# Changing an antibody Fv against Evasin P672

A tryptophan on a strand of Evasin P672, a protein from the tick Rhipicephalus pulchellus, offers a broad aromatic surface to all three heavy-chain binding loops of the starting antibody Fv. Every structure here, and every verdict on whether a change helps, hurts or leaves binding alone, is computed rather than measured.

Target sequence: VCEVSEQEGVGEDNATEDEDYEDFFKPVTCYFANSTVGPLRPPNCTVVCTNNTAWWNDTKSDGGHCYSEYRPEKRTHSREIYNCTIGVCGNGTCIANHTYADCW

Starting design: VH: EVQLVESGAEVKKPGSSVKVSCKASGDSLFNYFHSWVRQAPGQGLEWMGGIFAMIGLLNYAQKFQGRVTITADESTSTAYMELSSLRSEDTAVYYCARNNSFSKNKKTTYIYFDVWGQGTTVTVSS VL: QSALTQPASVSGSLGQSVTISCTGSSSDVGRYSYVSWYQQHPGKAPNLMIYDTNRPSGVSNRFSGSKSGNTASLTISGLQAEDEADYYCSSLDKKNNDVFGGGTKLTVL

Co-folded model of the target and the binder:
């Protein structure tokens, strides 16, 4: 599992739905699988993000890189390298595109 | 088919500690936030705190800060809640529960408890 | 003290509909947009019934959730004897702590 930090920012100035001044200014980290082709989303295209006080699921409906066969929660060894089937998220599900990468 | 199975009932004396376990099966405990919620006899539900081991997040309700310790063991897919300095008012059923979340954007969160353990009765009596 | 207010009890007859309300004291419901609902039978763990407007797999379509302003509602249609239980709403407060309403006892007449 890898961390990908996003730049803290205001994507939309929506003060009525999610305004918490302290949370707006905290760094956001999202947790992806590591791979030789960059961060990957899991098969349901959903990653967990945090600003160190809250957490939320972030689902990419279309366009994100993902894997379909990586299962890090079954392994107790860190640093173990897997051969992951790579895909692109479509309708919130990983659609394999018959390419492969090392993942961890 | 995710299940949470808690350790058995405990009878404790005031001033002692209790440690309740919660083993997850079906999905790894590591990949979700897990909460502890207690319910005193005839009372409502009271959130105590929780842990999201994958992201290193540990939250305690202010009421229990200093008395509760929540940990997780990834290798056994088990969470633990330890409550110290027990008093008679700590007599309750202690549930572990898995949290899930849905977000429409970076700041909008939507938290719910989608799987519950069967509960662990802790009785504190002199 | 709960930041989410529920009636202490509601009742309805078999086959009718009932609605249980959950109102935030400081716009907590409206601020975080969503409330979840739990059913608890005596001696049993709570069970998720509704999260926002969604039903988890296995929950009857007789259960529905809605919200308006600072109030969320759970509606149970076609009331059955097994619906007699305690019902709790839950949301997050401003400090990202989980908060439960005080609970509502539903009696089926």

Binder residues are marked VH or VL and numbered sequentially along each chain, not by an antibody scheme. The tryptophan is target Trp55, initially surrounded by VH Phe33, Phe52, Leu57, Asn99, Ser101 and Ile111. Nearby, VH Phe52, Met54 and Ile55 cover target Val48.

## Design 1: VH Met54Ile + Lys106Ser

The predicted effect of VH Met54Ile + Lys106Ser is a large decrease in binding from the start. Originally, the CDR-H2 methionine rests on target Val48 and the CDR-H3 lysine grazes target Trp56. The new complex cannot be modelled reliably, so the cause stays open.

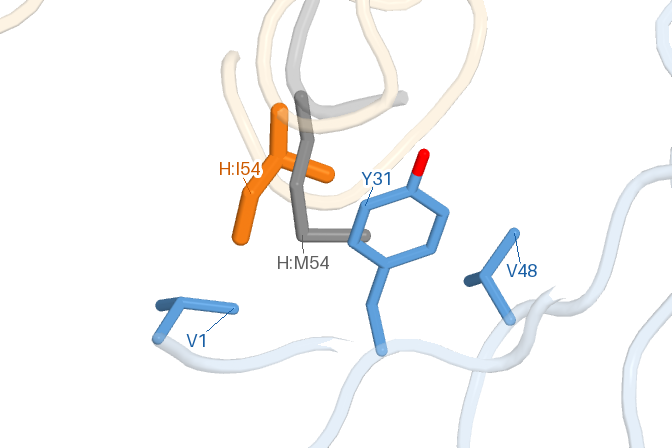
VH Met54Ile with target Val1, Tyr31 and Val48, showing the old side chain in gray, the new in orange and target residues in blue. The close-ups each come from a single predicted structure, whose polar contacts are dashed; the text counts only contacts that most of the models share.

## Design 2: VH Phe52Leu + Lys106Ser

The binder bearing VH Phe52Leu + Lys106Ser is predicted to stick far worse than the starting design. The CDR-H2 phenylalanine spans target Val48 and Trp55. Leucine keeps its hydrophobic character, but with an uncertain pose and two changes, neither can be blamed alone.

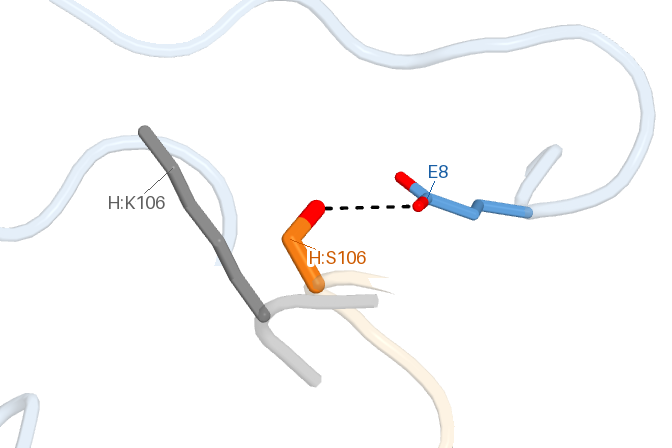
VH Lys106Ser with target Glu8, the old binder overlaid on the new pose.

## Design 3: VH Phe52Lys + Lys106Val

VH Phe52Lys + Lys106Val is likely a large setback. Replacing the ring on target Val48 and Trp55 with lysine may bury a charge, while valine shortens a side chain that only brushes target Trp56. No dependable structure is available to check this.

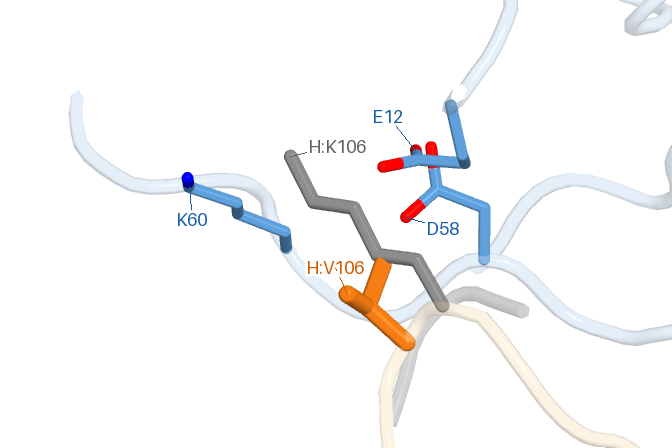
VH Lys106Val with target Glu12, Asp58 and Lys60, the old binder overlaid on the new pose.

## Design 4: VH Phe52Trp + Leu57Arg

VH Phe52Trp + Leu57Arg on the binder: predicted binding is far down from the start. Both original CDR-H2 residues touch target Trp55, and the leucine also meets target Thr53. Extra bulk and charge might disturb this packing, though the new placement is uncertain.

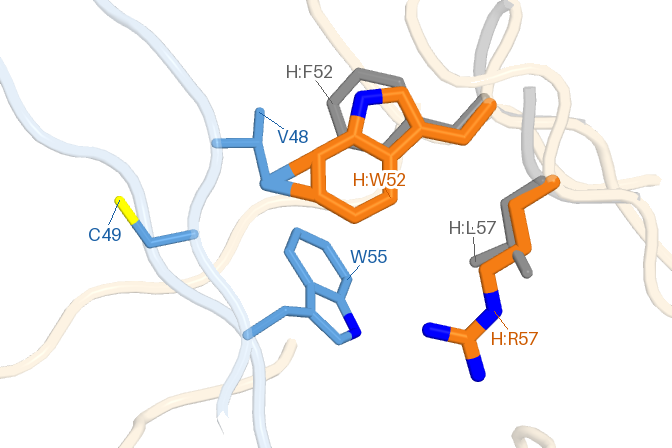
VH Phe52Trp + Leu57Arg with target Val48, Cys49 and Trp55, the old binder overlaid on the new pose.

## Design 5: VH Asn31Arg + Ser103Val

For VH Asn31Arg + Ser103Val, the computed result is a decrease in binding. The CDR-H1 asparagine has no consistent partner, and the CDR-H3 serine only skims target Asn57. Those sparse contacts do not explain the loss, and no trustworthy pose emerges.

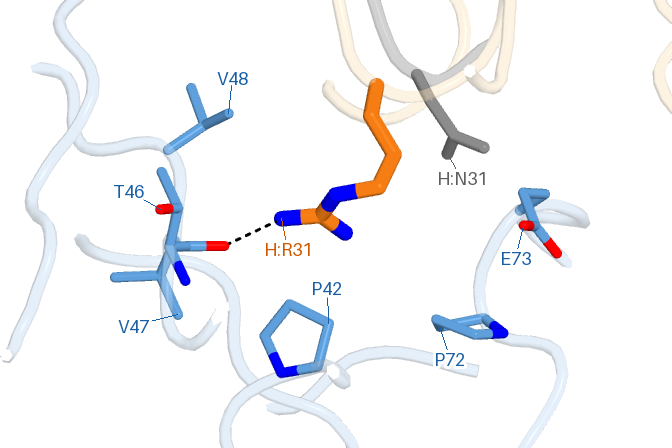
VH Asn31Arg with target Pro42, Thr46, Val47, Val48, Pro72 and Glu73.

## Design 6: VH Met54Tyr + Asn59Tyr

With VH Met54Tyr + Asn59Tyr, the binder is expected to hold the target far less well. Two large rings replace a flexible contact with target Val48 and a hydrogen bond to the target Thr53 backbone. They may crowd CDR-H2, but the model is too uncertain to tell.

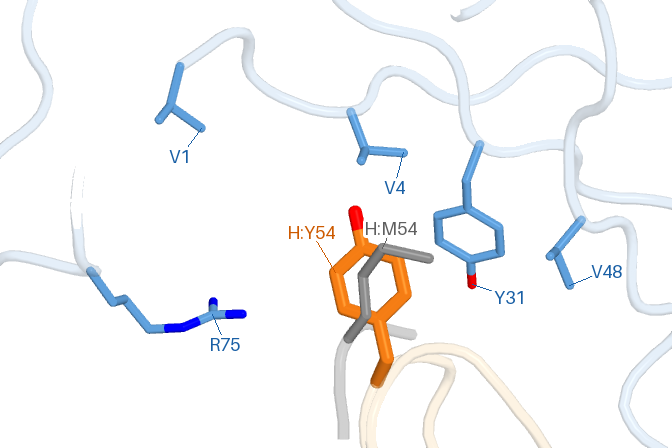
VH Met54Tyr with target Val1, Val4, Tyr31, Val48 and Arg75.

## Design 7: VH Met54Leu + Asn99Val

VH Met54Leu + Asn99Val is likely a major step back, leaving the start as the best design so far. The original residues lie against target Val48 and Trp55, respectively. Both replacements are nonpolar, so shape may be the problem, although their contacts cannot be assigned.

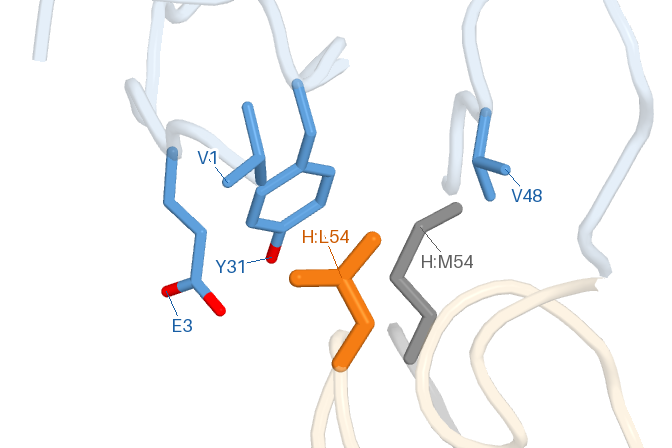
VH Met54Leu with target Val1, Glu3, Tyr31 and Val48.

## Design 8: VH Ser103Arg + Ile111Tyr

VH Ser103Arg + Ile111Tyr in CDR-H3: predicted binding is up from the start, and both changes carry forward. Where serine skims target Asn57, arginine lies against target Trp56, plausibly because its long, cationic side chain suits an aromatic ring. Tyrosine retains isoleucine's contact with target Trp55 and offers a broader surface.

The binder also shifts. VH Lys107 meets target Asp20, VH Leu57 leaves target Thr53 and Trp55, and VH Thr109 loses its packing on target Trp56. Neither change can take sole credit.

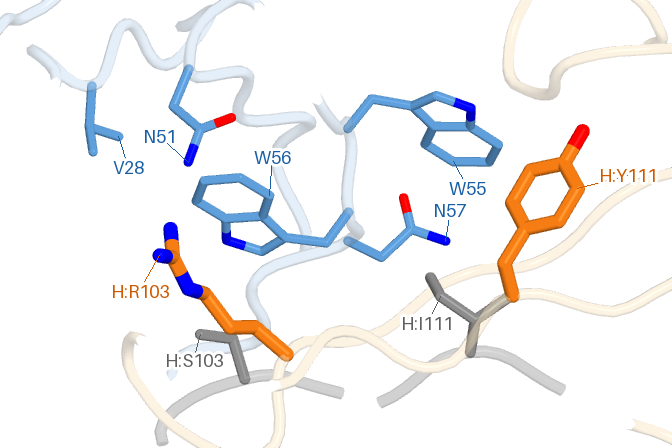
VH Ser103Arg + Ile111Tyr with target Val28, Asn51, Trp55, Trp56 and Asn57.

## Design 9: VH Asn31Phe + Lys106Ser

The predicted binding change for VH Asn31Phe + Lys106Ser is essentially none, so design 8 stays. Phenylalanine reaches target Val1 and Pro42, where asparagine only grazes Val48. Serine gives up lysine's packing on target Phe24 for a faint touch on Asn51. As the pose moves, VH Asp27 gains a hydrogen bond to target Asn44 and VH Asn100 loses one to target Asn57. Gains and losses may cancel.

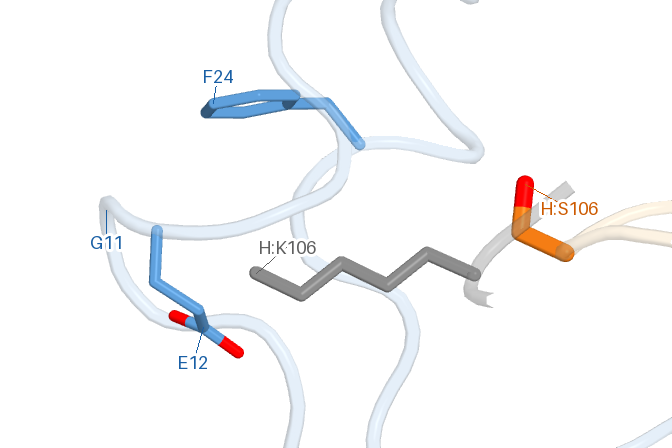
VH Lys106Ser with target Gly11, Glu12 and Phe24.

## Design 10: VH Asn99Lys + Phe102Tyr

The binder carrying VH Asn99Lys + Phe102Tyr is predicted to stick better than design 8, and both CDR-H3 changes are kept. In design 8 the asparagine hardly reaches target Trp55, whereas the longer lysine settles against it. Neither ring at VH position 102 makes a lasting target contact, and VH Asn100 loses its hydrogen bond to target Asn57. Lysine's methylenes and positive charge can both suit tryptophan, but its contribution is not isolated.

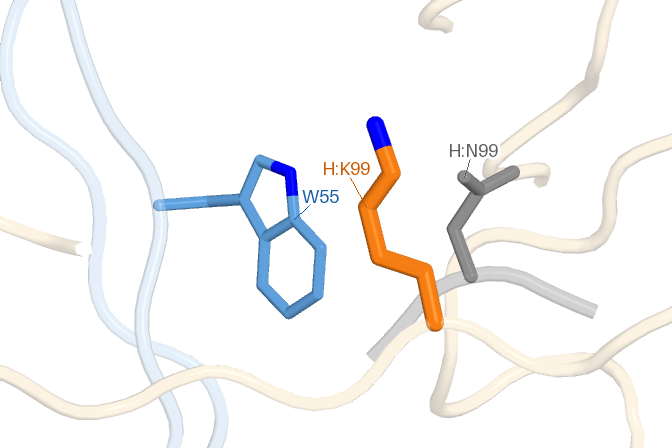
VH Asn99Lys with target Trp55.

## Design 11: VH Lys99Trp + Arg103Met

VH Lys99Trp + Arg103Met is likely a severe setback from design 10 and is dropped. It removes the cationic side chains lying on target Trp55 and Trp56. Lost charge or the new ring's bulk could be responsible, but the binder cannot be placed with confidence.

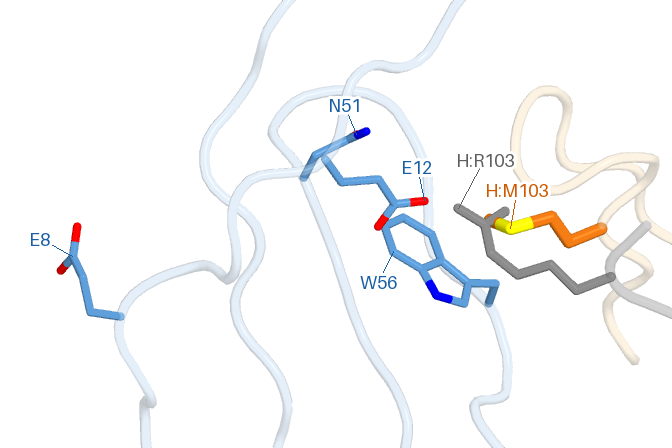
VH Arg103Met with target Glu8, Glu12, Asn51 and Trp56.

## Design 12: VH Phe52Ile + Thr109Val

VH Phe52Ile + Thr109Val on design 10: computed binding is slightly up, making this the best design so far. Isoleucine preserves the contacts with target Val48 and Trp55, so a ring appears unnecessary here. In CDR-H3, valine swaps threonine's hydroxyl for a methyl, and glancing contacts with target Ala54 and Trp56 become packing, plausibly a better nonpolar match. Elsewhere, VH Asn31 gains hydrogen bonds to target Asn44 and the Thr46 backbone, while VH Ile55 leaves target Thr50 and Trp55.

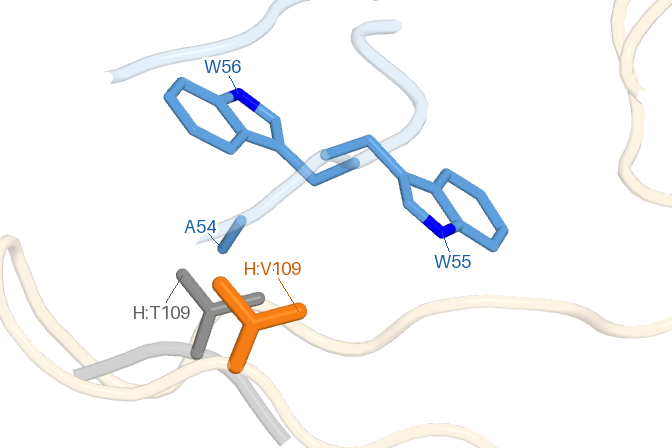
VH Thr109Val with target Ala54, Trp55 and Trp56.

## Design 13: VH Met54Ile + Gly56Asp

For VH Met54Ile + Gly56Asp, the predicted difference in binding is negligible, and design 12 stays. Methionine covers target Tyr31, Val47 and Val48, while isoleucine covers Val1 and Tyr31. The CDR-H2 aspartate, like glycine, finds no steady partner. VH Ile55 trades target Val48 for Thr50, so packing seems redistributed without net benefit.

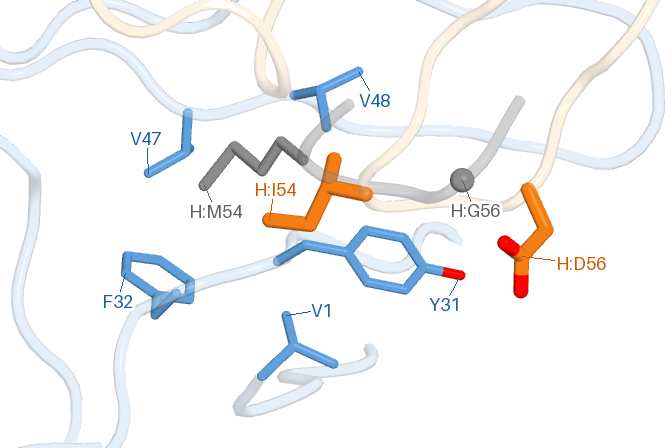
VH Met54Ile + Gly56Asp with target Val1, Tyr31, Phe32, Val47 and Val48.

## Design 14: VH Arg103Leu + VL Asn54Thr

The binder with VH Arg103Leu + VL Asn54Thr is expected to stick worse than design 12 and is set aside. Leucine still lies on target Trp56, and the CDR-L2 position has no stable target contact either way. VH Asp27 and Asn31 lose contacts with target Asn44, and VH Val109 leaves target Ala54. New packing on target Val1 and Gly9 apparently does not compensate. Arginine may supply more than hydrophobic contact, though the VL change is not excluded as a cause.

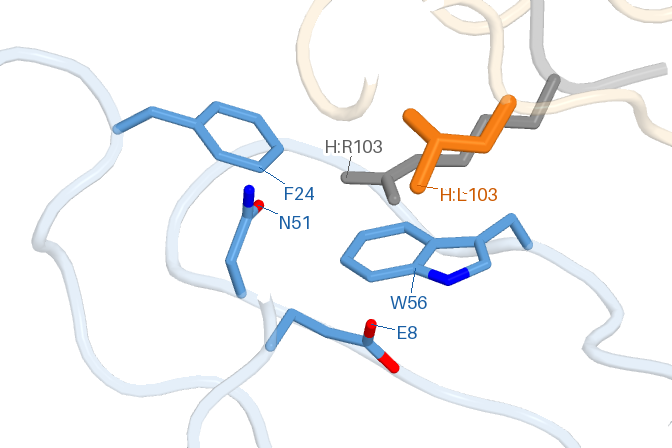
VH Arg103Leu with target Glu8, Phe24, Asn51 and Trp56.

## Design 15: VH Ile52Leu + Met54Ile

VH Ile52Leu + Met54Ile is likely an improvement on design 12, and both changes are kept. Leucine maintains the contacts with target Val48 and Trp55. The new isoleucine exchanges target Val47 for Val1 while holding Tyr31 and Val48. VH Tyr32 replaces VH Asn31 as hydrogen-bond partner to target Asn44, and VH Ile55 moves from target Val48 to Thr50.

VH Ile54 also appears in designs 1 and 13, and VH Leu52 in design 2, without any gain. Their value therefore seems to depend on the accompanying residues.

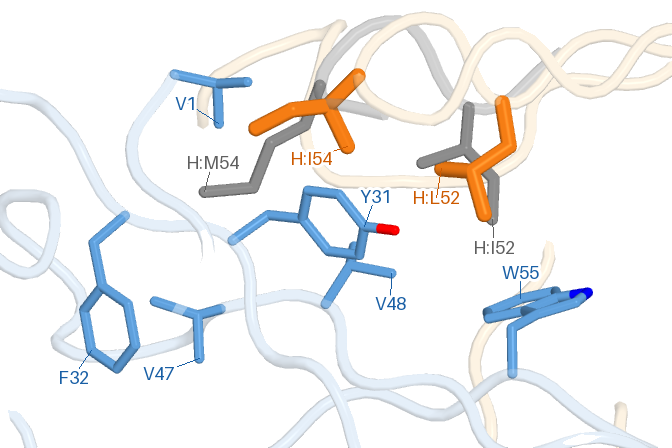
VH Ile52Leu + Met54Ile with target Val1, Tyr31, Phe32, Val47, Val48 and Trp55.

## What the target wants from a binder

Design 15 is the best overall, with a confidently modelled interface and far better predicted binding than the start. It carries VH Phe52Leu + Met54Ile + Asn99Lys + Phe102Tyr + Ser103Arg + Thr109Val + Ile111Tyr, with VL unchanged.

Final design: VH: EVQLVESGAEVKKPGSSVKVSCKASGDSLFNYFHSWVRQAPGQGLEWMGGILAIIGLLNYAQKFQGRVTITADESTSTAYMELSSLRSEDTAVYYCARKNSYRKNKKTVYYYFDVWGQGTTVTVSS VL: QSALTQPASVSGSLGQSVTISCTGSSSDVGRYSYVSWYQQHPGKAPNLMIYDTNRPSGVSNRFSGSKSGNTASLTISGLQAEDEADYYCSSLDKKNNDVFGGGTKLTVL

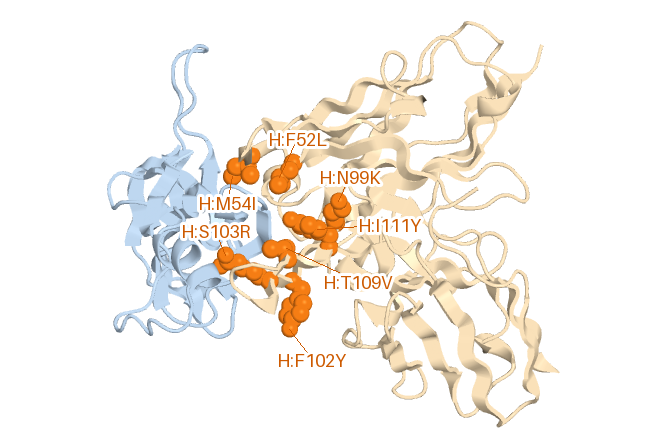
The final complex, with the target pale blue, the binder pale orange and side chains that differ from the start as orange spheres.

The predictions favor surrounding target Trp55 and Trp56 with aromatic, aliphatic and long cationic side chains. VH Phe33, Lys99 and Tyr111 meet the first tryptophan, while VH Arg103 and Val109 meet the second. The arginine also forms a salt bridge with target Glu8. Branched hydrophobic residues, VH Leu52, Ile54 and Ile55, together cover target Tyr31, Val48 and Thr50.

Polar groups complete the modelled interface: VH Asp27 and Tyr32 hydrogen-bond to target Asn44, VH Ser101 to target Asn57, and VH Tyr111 to the target Trp55 backbone.

The predictions disfavor designs that add charge or larger rings to the CDR-H2 contact positions, or that replace VH Lys99 and Arg103 with hydrophobic residues. Because every change is tried as part of a pair, these preferences are firmest for the combinations tested.